# An antibody Fv against tRNA 2-thiouridine synthesizing protein E

The starting design is an antibody Fv whose light chain lays aromatic side chains against the target's helices, while its heavy chain reaches a loop bearing a lysine and a leucine. The target is tRNA 2-thiouridine synthesizing protein E from Candidatus Kentron sp. FW. Every structure and binding effect here is computed rather than measured.

Target sequence: MTESMQDIMHPGANSGSDPDFPHAPEGWTRSDAERIAKEEGITLTDEHWGVIHDMQEFYDKHPEPHIHVRELNDALEEKYHINGGIKHLYQLFSGGPTVQGCRIAGLKLPIEGEDHS

Starting design: VH: EVQLQESGPSLVKPSQTLSLTCSVTGDSITSNYWSWIRKFPGNKLEYMGYIDYDGDTYYHPSLKSRISITRDTSKNQYYLQLNSVTTEDTATYYCARFLLDYWGQGTSVTVSS VL: DIVLTQSPATLSVTPGDSVSLSCRASQSVDFALHWYQQKSHESPRLLIKYAFISVSGIPSRFSGSGSGTDFTLSINSVETEDFGMYFCQQSFLMPFTFGGGTKLEIK

Modelled complex:
Amino acid sequence: MTESMQDIMHPGANSGSDPDFPHAPEGWTRSDAERIAKEEGITLTDEHWGVIHDMQEFYDKHPEPHIHVRELNDALEEKYHINGGIKHLYQLFSGGPTVQGCRIAGLKLPIEGEDHS
Amino acid sequence: EVQLQESGPSLVKPSQTLSLTCSVTGDSITSNYWSWIRKFPGNKLEYMGYIDYDGDTYYHPSLKSRISITRDTSKNQYYLQLNSVTTEDTATYYCARFLLDYWGQGTSVTVSS
Amino acid sequence: DIVLTQSPATLSVTPGDSVSLSCRASQSVDFALHWYQQKSHESPRLLIKYAFISVSGIPSRFSGSGSGTDFTLSINSVETEDFGMYFCQQSFLMPFTFGGGTKLEIK
Repeated sequence: MTESMQDIMHPGANSGSDPDFPHAPEGWTRSDAERIAKEEGITLTDEHWGVIHDMQEFYDKHPEPHIHVRELNDALEEKYHINGGIKHLYQLFSGGPTVQGCRIAGLKLPIEGEDHS
Repeated sequence: EVQLQESGPSLVKPSQTLSLTCSVTGDSITSNYWSWIRKFPGNKLEYMGYIDYDGDTYYHPSLKSRISITRDTSKNQYYLQLNSVTTEDTATYYCARFLLDYWGQGTSVTVSS
Repeated sequence: DIVLTQSPATLSVTPGDSVSLSCRASQSVDFALHWYQQKSHESPRLLIKYAFISVSGIPSRFSGSGSGTDFTLSINSVETEDFGMYFCQQSFLMPFTFGGGTKLEIK
């Protein structure tokens, strides 16, 4: 914990994003993701990491306030339909691929209401 | 085991502010999202809003001019304030963890002169 | 807001019967539909999350199915402790919304 914060503050650490997660939000680490996942009772597999990567990429390419739940779900379903589609994502993230996925990926929930924006 | 318990007054006069406390044990309020829900006479349930792990909030659009959800992380508590209440705010109020898997026992609030 | 319509409003059955409760959404909520039981003077109790995922500690006679706009809660062989109100709730879009409920009562 303390060592992780000091590593972040070191000059060499400040320039590197995780090369496997180039779209990660500022300050996100895999250690944070694993800690949150453990608290929620899931173990992150390679498939989980793939979904996390894809969600971060989607957010990077669709900045707030333009994040819409249906567009996110459509993009994920298109990529994962051969693995059982959107239902498979709910099996993978039993706390919900959007809610649980956003927490683990360091993303704010898409807050799309009935507005006409 | 996660447990939530609401506390606050059972009677509030019109035009006053309703203030409720949710005390959480078995989980840290900084590790999840935390909600307020109310149930009107006649069994209608309304989701009021949440506070997330960073202290950011969401409010139901119909309430956002009158509602405030805050927290005290040192007490592991979060709070509901509803301003300018009317008799239409008479309901049982619940706190719950975000995905509504753990609920408090509920507290009945009557708005009456 | 996404409107959830539950039917029937009241379901009268004898213990041992098998029943199905319906919840229909005004627009697709994918699998983000949850079922709760609420007995008199108690808080709601989560039974099924995400349409089909069983909650730990809930009797296996409760099961859920459906996706999109049409969802079903099934109770195989109703027991006397199952009587009460049943609500569906969607978590697909804010604000979260609830159905009007189905009352399960003894015939």

Numbering runs sequentially along each chain, and binder residues are labelled heavy or light. Heavy Asp52, Asp54 and Asp56 form salt bridges with target Lys108, while heavy Tyr33 and Phe98 meet target Leu109. Light Phe31, Tyr50 and Phe52 cover the region around target Tyr90, and light Phe92 and Leu93 rest against target Val69. Each mutant is made from the running best, initially this design, and compared with it.

## The aromatic contacts of both chains

Q: Do heavy p.Tyr33Glu and p.Tyr53Gln compromise predicted binding relative to the running best?

A: Yes, they compromise it. Heavy Tyr33 lies against target Arg103 and Leu109, while heavy Tyr53 only grazes target Leu107. The mutant cannot be placed reliably and is dropped. Trading rings for flexible polar side chains may sacrifice useful packing.

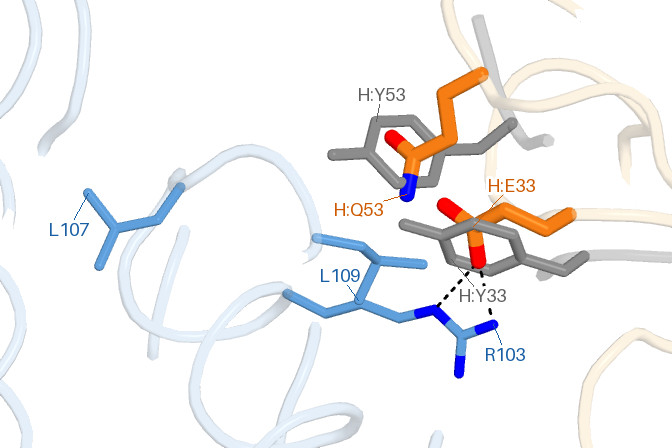
Heavy p.Tyr33Glu and p.Tyr53Gln near target Arg103, Leu107 and Leu109, with old side chains gray, new ones orange and target residues blue. Each close-up shows one of several predicted models, with close polar atoms joined by dashes; the text counts only contacts that most of the models share.

Q: Would light p.Leu93Tyr make predicted binding worse or better?

A: Better. In CDR-L3, the leucine touches target Val69 and Glu112; the tyrosine keeps Val69 and reaches Glu114 and Asp115. A larger side chain with a polar tip plausibly suits this boundary between nonpolar and acidic surfaces. Light Asp30 gains a salt bridge to target Arg70 as light Gln27 loses its hydrogen bond there, and light Phe92 picks up target Asn73. The edit is kept.

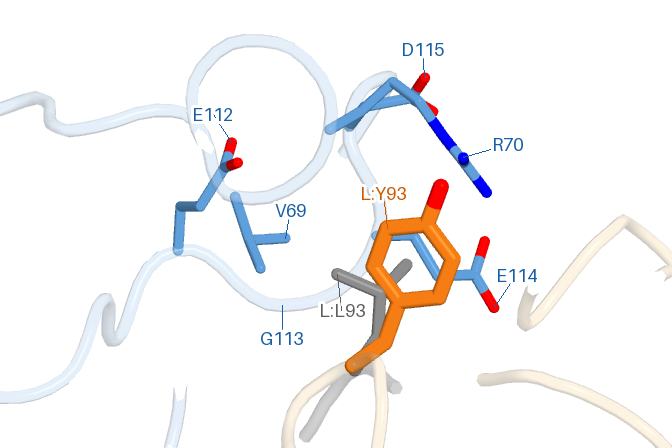
Light p.Leu93Tyr with target Val69, Arg70 and Glu112 through Asp115.

Q: Do light p.Ser28Gln, p.Phe31Val and p.Phe92Asn make a better or a worse predicted binder?

A: A far worse one. Beforehand, the light Ser28 backbone hydrogen-bonds to target Arg70, light Phe31 covers target Ile86, Lys87 and Tyr90, and light Phe92 covers target Val69, Arg70 and Asn73. No dependable complex emerges afterwards. Lost aromatic surface is a likely cause, though no edit is isolated, and none is kept.

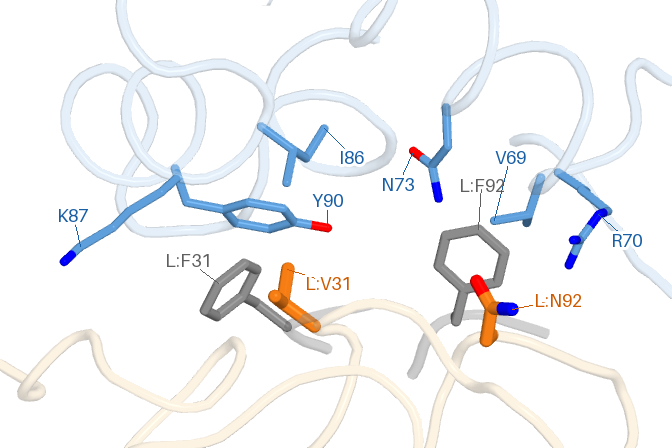
Light p.Phe92Asn and p.Phe31Val with target Val69, Arg70, Asn73, Ile86, Lys87 and Tyr90.

Q: How do heavy p.Tyr33Lys, p.Asp56Thr and p.Phe98Tyr alter modelled recognition of the target?

A: It worsens sharply, so the running best stands. Both original rings touch target Leu109, and heavy Asp56 pairs with target Lys108. The new arrangement is uncertain, but adding a positive charge and removing a negative one near that lysine could be unfavorable.

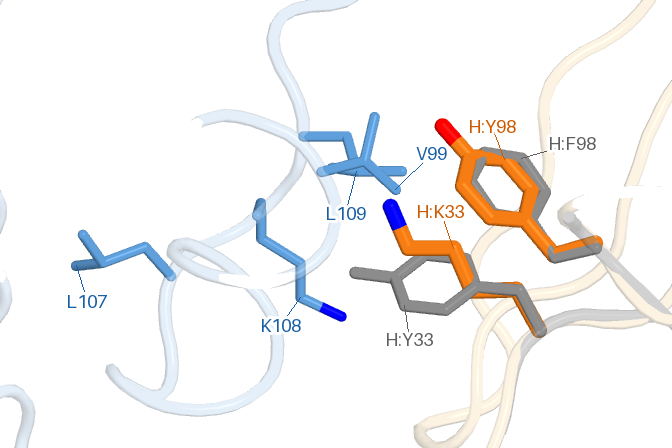
Heavy p.Tyr33Lys and p.Phe98Tyr laid onto the earlier pose, with target Val99, Leu107, Lys108 and Leu109.

## The light chain around target Tyr90 and Val69

Q: Does light p.Phe31Tyr compromise predicted binding?

A: No, it roughly matches the running best, which stays. Either ring sits against target Ile86, Lys87 and Tyr90, suggesting room for the hydroxyl. Heavy Tyr58 newly meets target Ile111 and light Tyr93 hydrogen-bonds to target Arg70, without evident benefit.

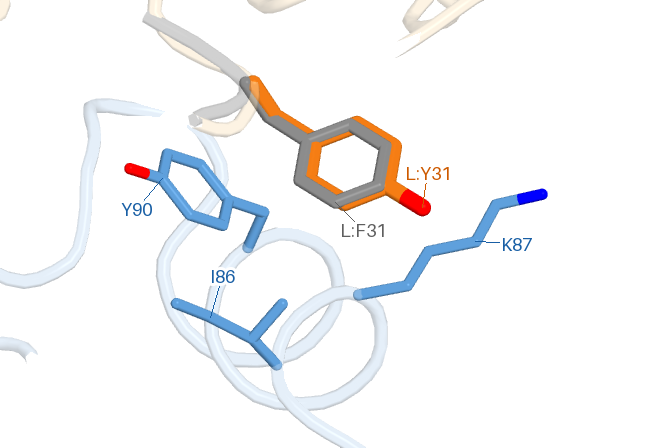
Light p.Phe31Tyr with target Ile86, Lys87 and Tyr90.

Q: Would light p.Phe52Tyr be expected to make binding worse or better?

A: Far worse, and it is discarded. Light Phe52 nestles against target Lys87, Tyr90 and Gln91, whereas the mutant has no trustworthy placement. The hydroxyl may crowd this helix or be buried without a partner. The same small substitution can fare very differently on one patch.

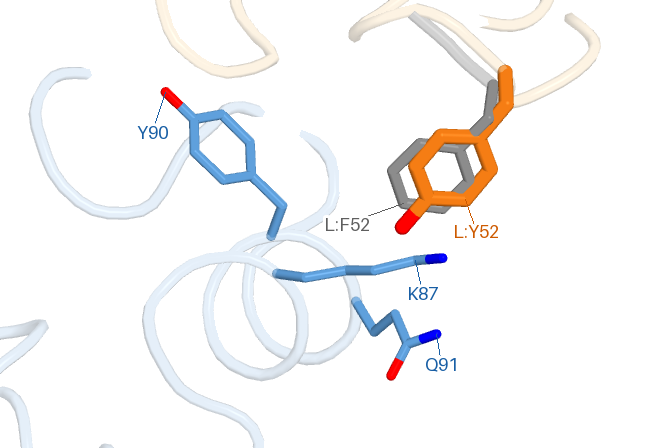
Light p.Phe52Tyr with target Lys87, Tyr90 and Gln91.

Q: Do light p.Phe31Tyr and p.Tyr50His yield a better or a worse predicted binder?

A: Neither; it stays comparable, and the running best is unchanged. Light Tyr31 preserves the phenylalanine's contacts. The smaller light His50 still lies against target Tyr90, Gly95 and Gly96, but hydrogen-bonds to the backbone of target Ser94 instead of Gly95, apparently an even trade. Heavy Leu99 also gains contact with target Gly95.

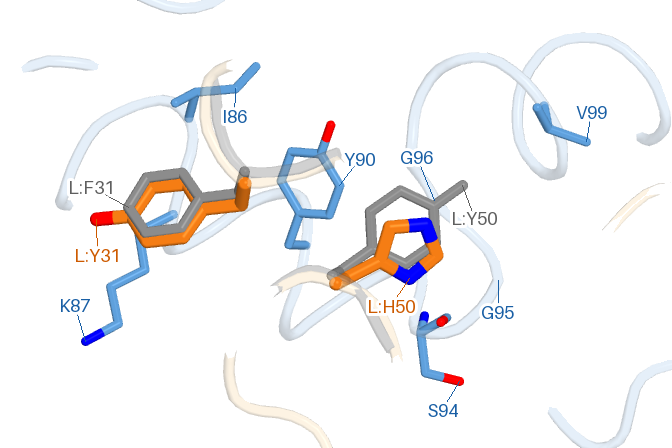
Light p.Tyr50His and p.Phe31Tyr with target Ile86, Lys87, Tyr90 and Ser94 through Gly96.

Q: How do light p.Tyr93Leu and p.Met94Leu alter predicted recognition?

A: It worsens greatly, and both are dropped. Light Leu93 keeps target Val69 but retreats from Glu114 and Asp115 to Glu112. Light position 94 only skims the target with either side chain, and light Phe52 loses target Tyr90. Undoing the earlier tyrosine gain probably contributes, though the methionine edit may too.

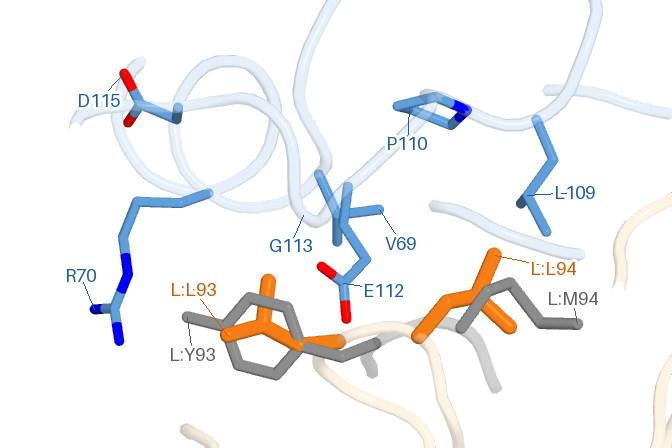
Light p.Tyr93Leu and p.Met94Leu with target Val69, Pro110, Glu112 and Asp115.

Q: Do heavy p.Asp101Gln, light p.Phe31Tyr and light p.Tyr50His compromise modelled binding?

A: No, they improve it, and all three are carried forward. The light edits repeat the contacts they made as a neutral pair, which points to heavy Gln101 as the difference in this setting. Neither it nor the aspartate steadily touches the target, so its effect is presumably indirect, perhaps through charge or loop shape. Elsewhere, heavy Tyr50 gains target Leu109, heavy Tyr58 gains target Ile111, and light Tyr93 hydrogen-bonds to target Arg70.

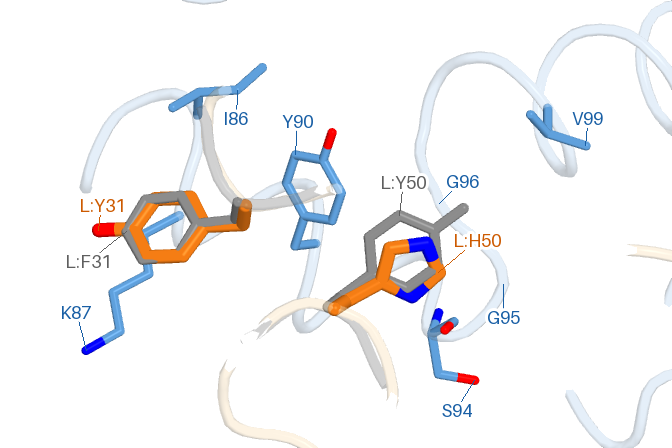
Light p.Tyr50His and p.Phe31Tyr beside target Ile86, Lys87, Tyr90 and Ser94 through Gly96.

Q: Would heavy p.Tyr53Ser and light p.Phe92Glu make computed binding worse or better?

A: Much worse, so neither stays. Heavy Tyr53 only brushes target Gly106 through Lys108, while light Phe92 lies across target Val69, Arg70 and Asn73. The mutant's position is unresolved. Glutamate could in principle pair with that arginine, but may be a poor substitute for a broad ring; the heavy edit could also contribute.

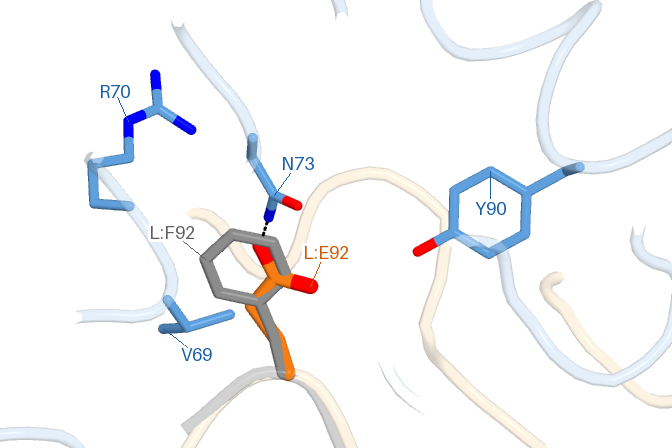
Light p.Phe92Glu with target Val69, Arg70, Asn73 and Tyr90.

Q: Is the predicted binder better or worse with light p.His50Tyr and p.Tyr93Leu?

A: Worse, and both reversions are rejected. Light Tyr50 moves its hydrogen bond back to target Gly95. Light Leu93 retains only target Val69, giving up Glu112 and the bond to Arg70. The salt bridge from light Asp30 to target Arg70 also disappears. Given the earlier mutants, light position 93 is the likelier cause.

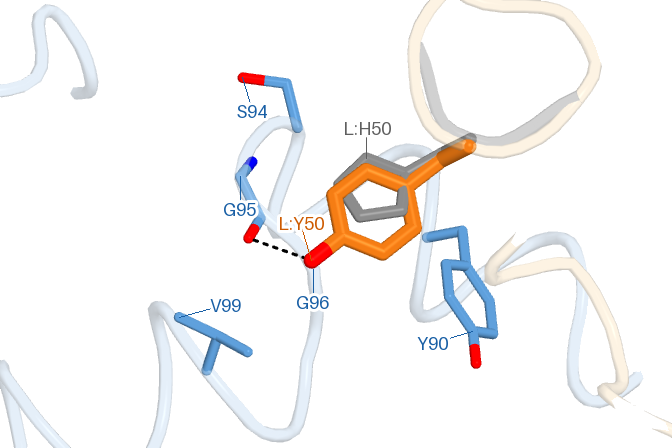
Light p.His50Tyr with target Tyr90, Ser94, Gly95, Gly96 and Val99.

Q: How do heavy p.Tyr50Phe and light p.His50Arg change modelled recognition?

A: It becomes far worse, leaving the running best in place. Heavy Tyr50 touches target Leu109, and light His50 fits against target Tyr90 and the neighboring glycines. No reliable fit is found for the mutant. Arginine may be too long for that spot, but the missing heavy-chain hydroxyl cannot be ruled out.

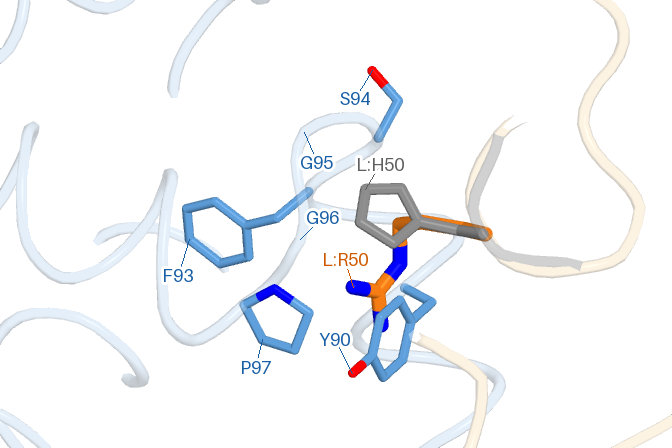
Light p.His50Arg laid onto the earlier pose, with target Tyr90 and Phe93 through Pro97.

## The heavy chain around target Arg103 and Lys108

Q: Do heavy p.Ile29Val and p.Ser31Asn compromise predicted binding?

A: No, they improve it, and both are kept. Heavy Ser31 makes a backbone hydrogen bond to target Arg103; the asparagine bonds to target Glu39 as well as Arg103. Its longer amide side chain plausibly suits these charged neighbors. Heavy position 29 has no steady contact before or after, though an indirect contribution is possible.

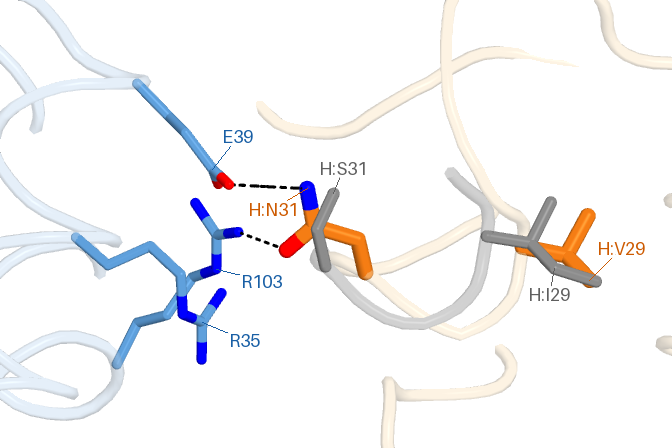
Heavy p.Ser31Asn and p.Ile29Val with target Arg35, Glu39 and Arg103.

Q: Would heavy p.Phe98Val and p.Leu99Asp make predicted binding worse or better?

A: Better, and both join the running best. Heavy Val98 only grazes target Val99 and Leu109, where the phenylalanine packed, and heavy Asp99 gives up the leucine's contact with target Gly95. These losses do not explain the gain. However, heavy Asn31 adds hydrogen bonds to target Arg35 and, through backbone, Arg103, while heavy Tyr33 leaves target Arg103 and bonds to the Leu109 backbone. A slimmer CDR-H3 may let CDR-H1 settle more favorably.

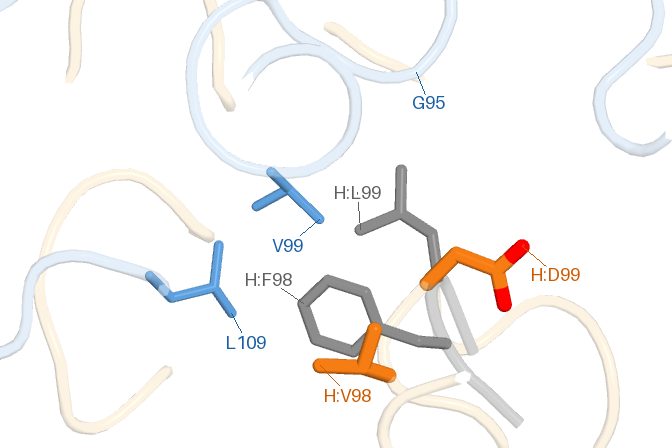
Heavy p.Phe98Val and p.Leu99Asp with target Gly95, Val99 and Leu109.

Q: Do heavy p.Asp54Tyr and p.Asp56Met give a better or a worse modelled binder?

A: A much worse one, which is set aside. Both aspartates form salt bridges with target Lys108, and the mutant cannot be positioned with confidence. Bulky neutral replacements probably break up the acidic cradle around the lysine.

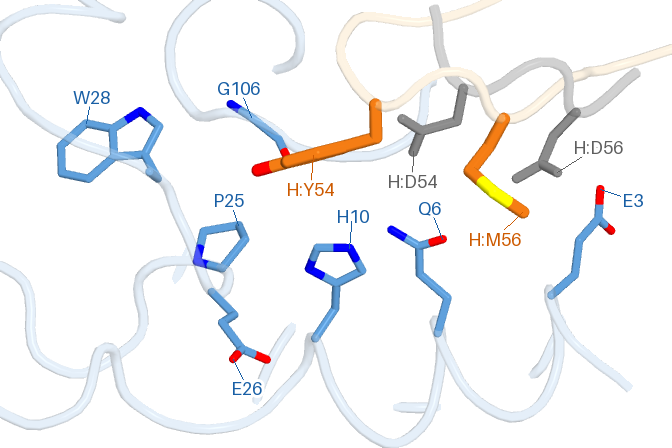
Heavy p.Asp54Tyr and p.Asp56Met with target Glu3, Gln6, His10, Pro25, Glu26, Trp28 and Gly106.

Q: How do heavy p.Asp52Glu and light p.Tyr93Leu alter predicted recognition?

A: It deteriorates sharply, and neither is kept. Heavy Glu52 preserves the salt bridge to target Lys108, but heavy Tyr53 loses that lysine and heavy Tyr33 shifts its hydrogen bond from target Leu109 to Leu107. Light Leu93 trades target Gly113 and Glu114 for Glu112. The longer acid may displace its neighbors, compounding the loss of the tyrosine.

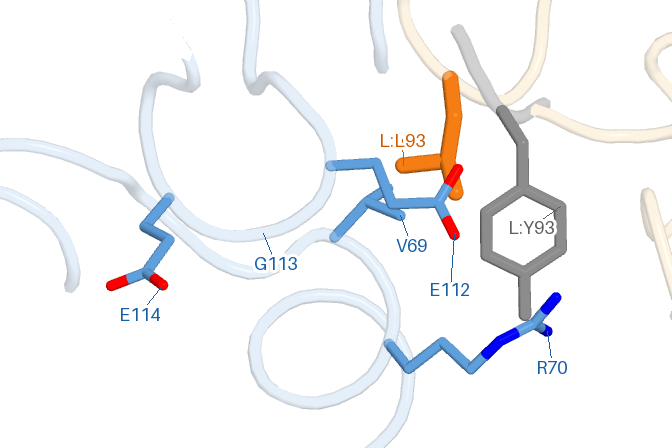
Light p.Tyr93Leu with target Val69, Arg70 and Glu112 through Glu114.

Q: Do heavy p.Asp56Tyr, light p.Tyr31Val and light p.His50Leu compromise computed binding?

A: Yes, severely, so the running best holds. The edits remove a salt-bridge partner of target Lys108, rings lying against target Tyr90, and the histidine's means of bonding to target Ser94. Any of these could matter; without a credible model of the complex, the cause stays open.

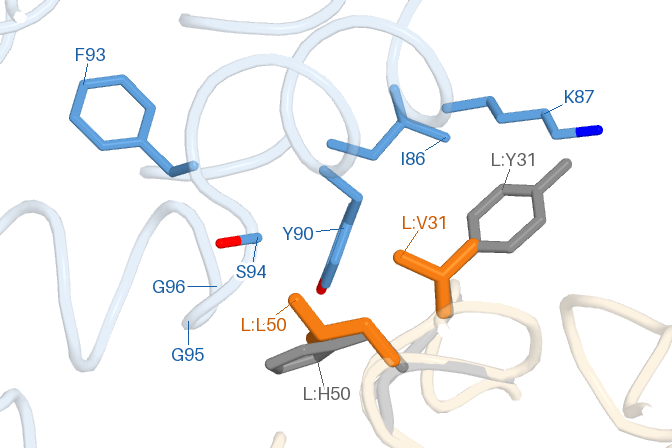
Light p.His50Leu and p.Tyr31Val laid onto the earlier pose, with target Ile86, Lys87, Tyr90 and Phe93 through Gly96.

Q: Would heavy p.Tyr33Gly and p.Val98Trp make modelled binding worse or better?

A: Far worse, and both are discarded. Heavy Gly33 loses the tyrosine's hold on target Leu109 and merely brushes Arg103. Heavy Trp98 presses against target Glu40, Val99, Gln100 and Arg103, but the binder shifts and heavy Asp52 loses its salt bridge to target Lys108. The new packing seems unable to repay those losses.

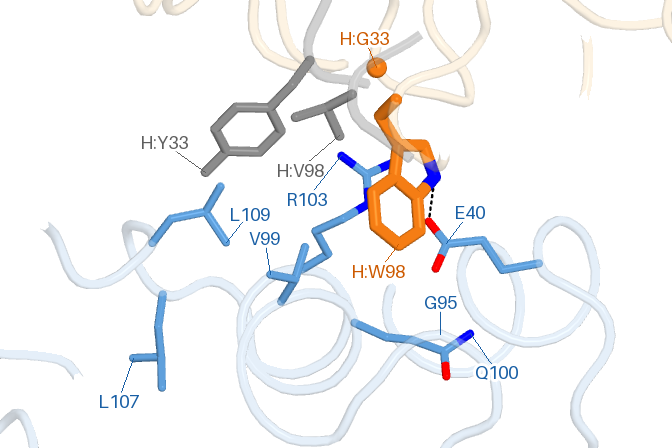
Heavy p.Val98Trp and p.Tyr33Gly with target Glu40, Val99, Gln100, Arg103 and Leu109.

## The whole interface

The overall best design carries heavy p.Ile29Val, p.Ser31Asn, p.Phe98Val, p.Leu99Asp and p.Asp101Gln, with light p.Phe31Tyr, p.Tyr50His and p.Leu93Tyr. It is predicted to bind far better than the start, through a confidently modelled interface.

Final design: VH: EVQLQESGPSLVKPSQTLSLTCSVTGDSVTNNYWSWIRKFPGNKLEYMGYIDYDGDTYYHPSLKSRISITRDTSKNQYYLQLNSVTTEDTATYYCARVDLQYWGQGTSVTVSS VL: DIVLTQSPATLSVTPGDSVSLSCRASQSVDYALHWYQQKSHESPRLLIKHAFISVSGIPSRFSGSGSGTDFTLSINSVETEDFGMYFCQQSFYMPFTFGGGTKLEIK

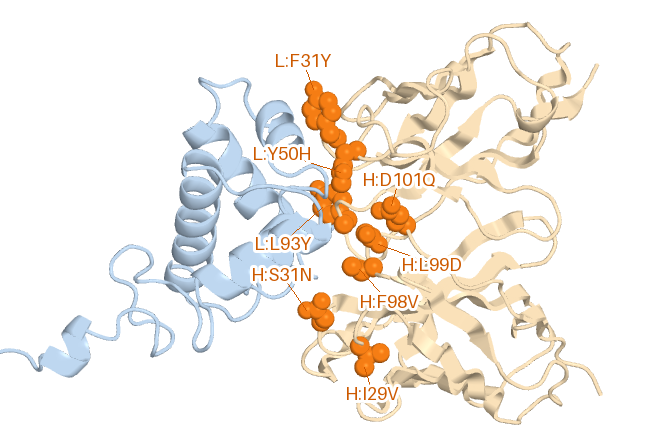
The final complex, with the target pale blue, the binder pale orange and side chains that differ from the start as orange spheres.

On the heavy chain, the predictions favor aspartates at 52, 54 and 56 around target Lys108, and tyrosines at heavy 33 and 50 against target Leu109. They also favor an amide at heavy 31 facing target Arg35, Glu39 and Arg103, and a CDR-H3 with heavy Val98, Asp99 and Gln101. Most of these preferences rest on combined edits.

On the light chain, they favor rings. Single edits give the clearest support to light Tyr93, between target Val69 and the acidic tail, and light Phe52, where even an added hydroxyl is costly. Light 31 accepts phenylalanine or tyrosine, light 50 accepts tyrosine or histidine bonding to the target backbone, and light Phe92 appears worth preserving. The predictions argue against replacing these rings with small or charged side chains, removing the acids around target Lys108, or adding bulk at heavy 98 while stripping away heavy Tyr33.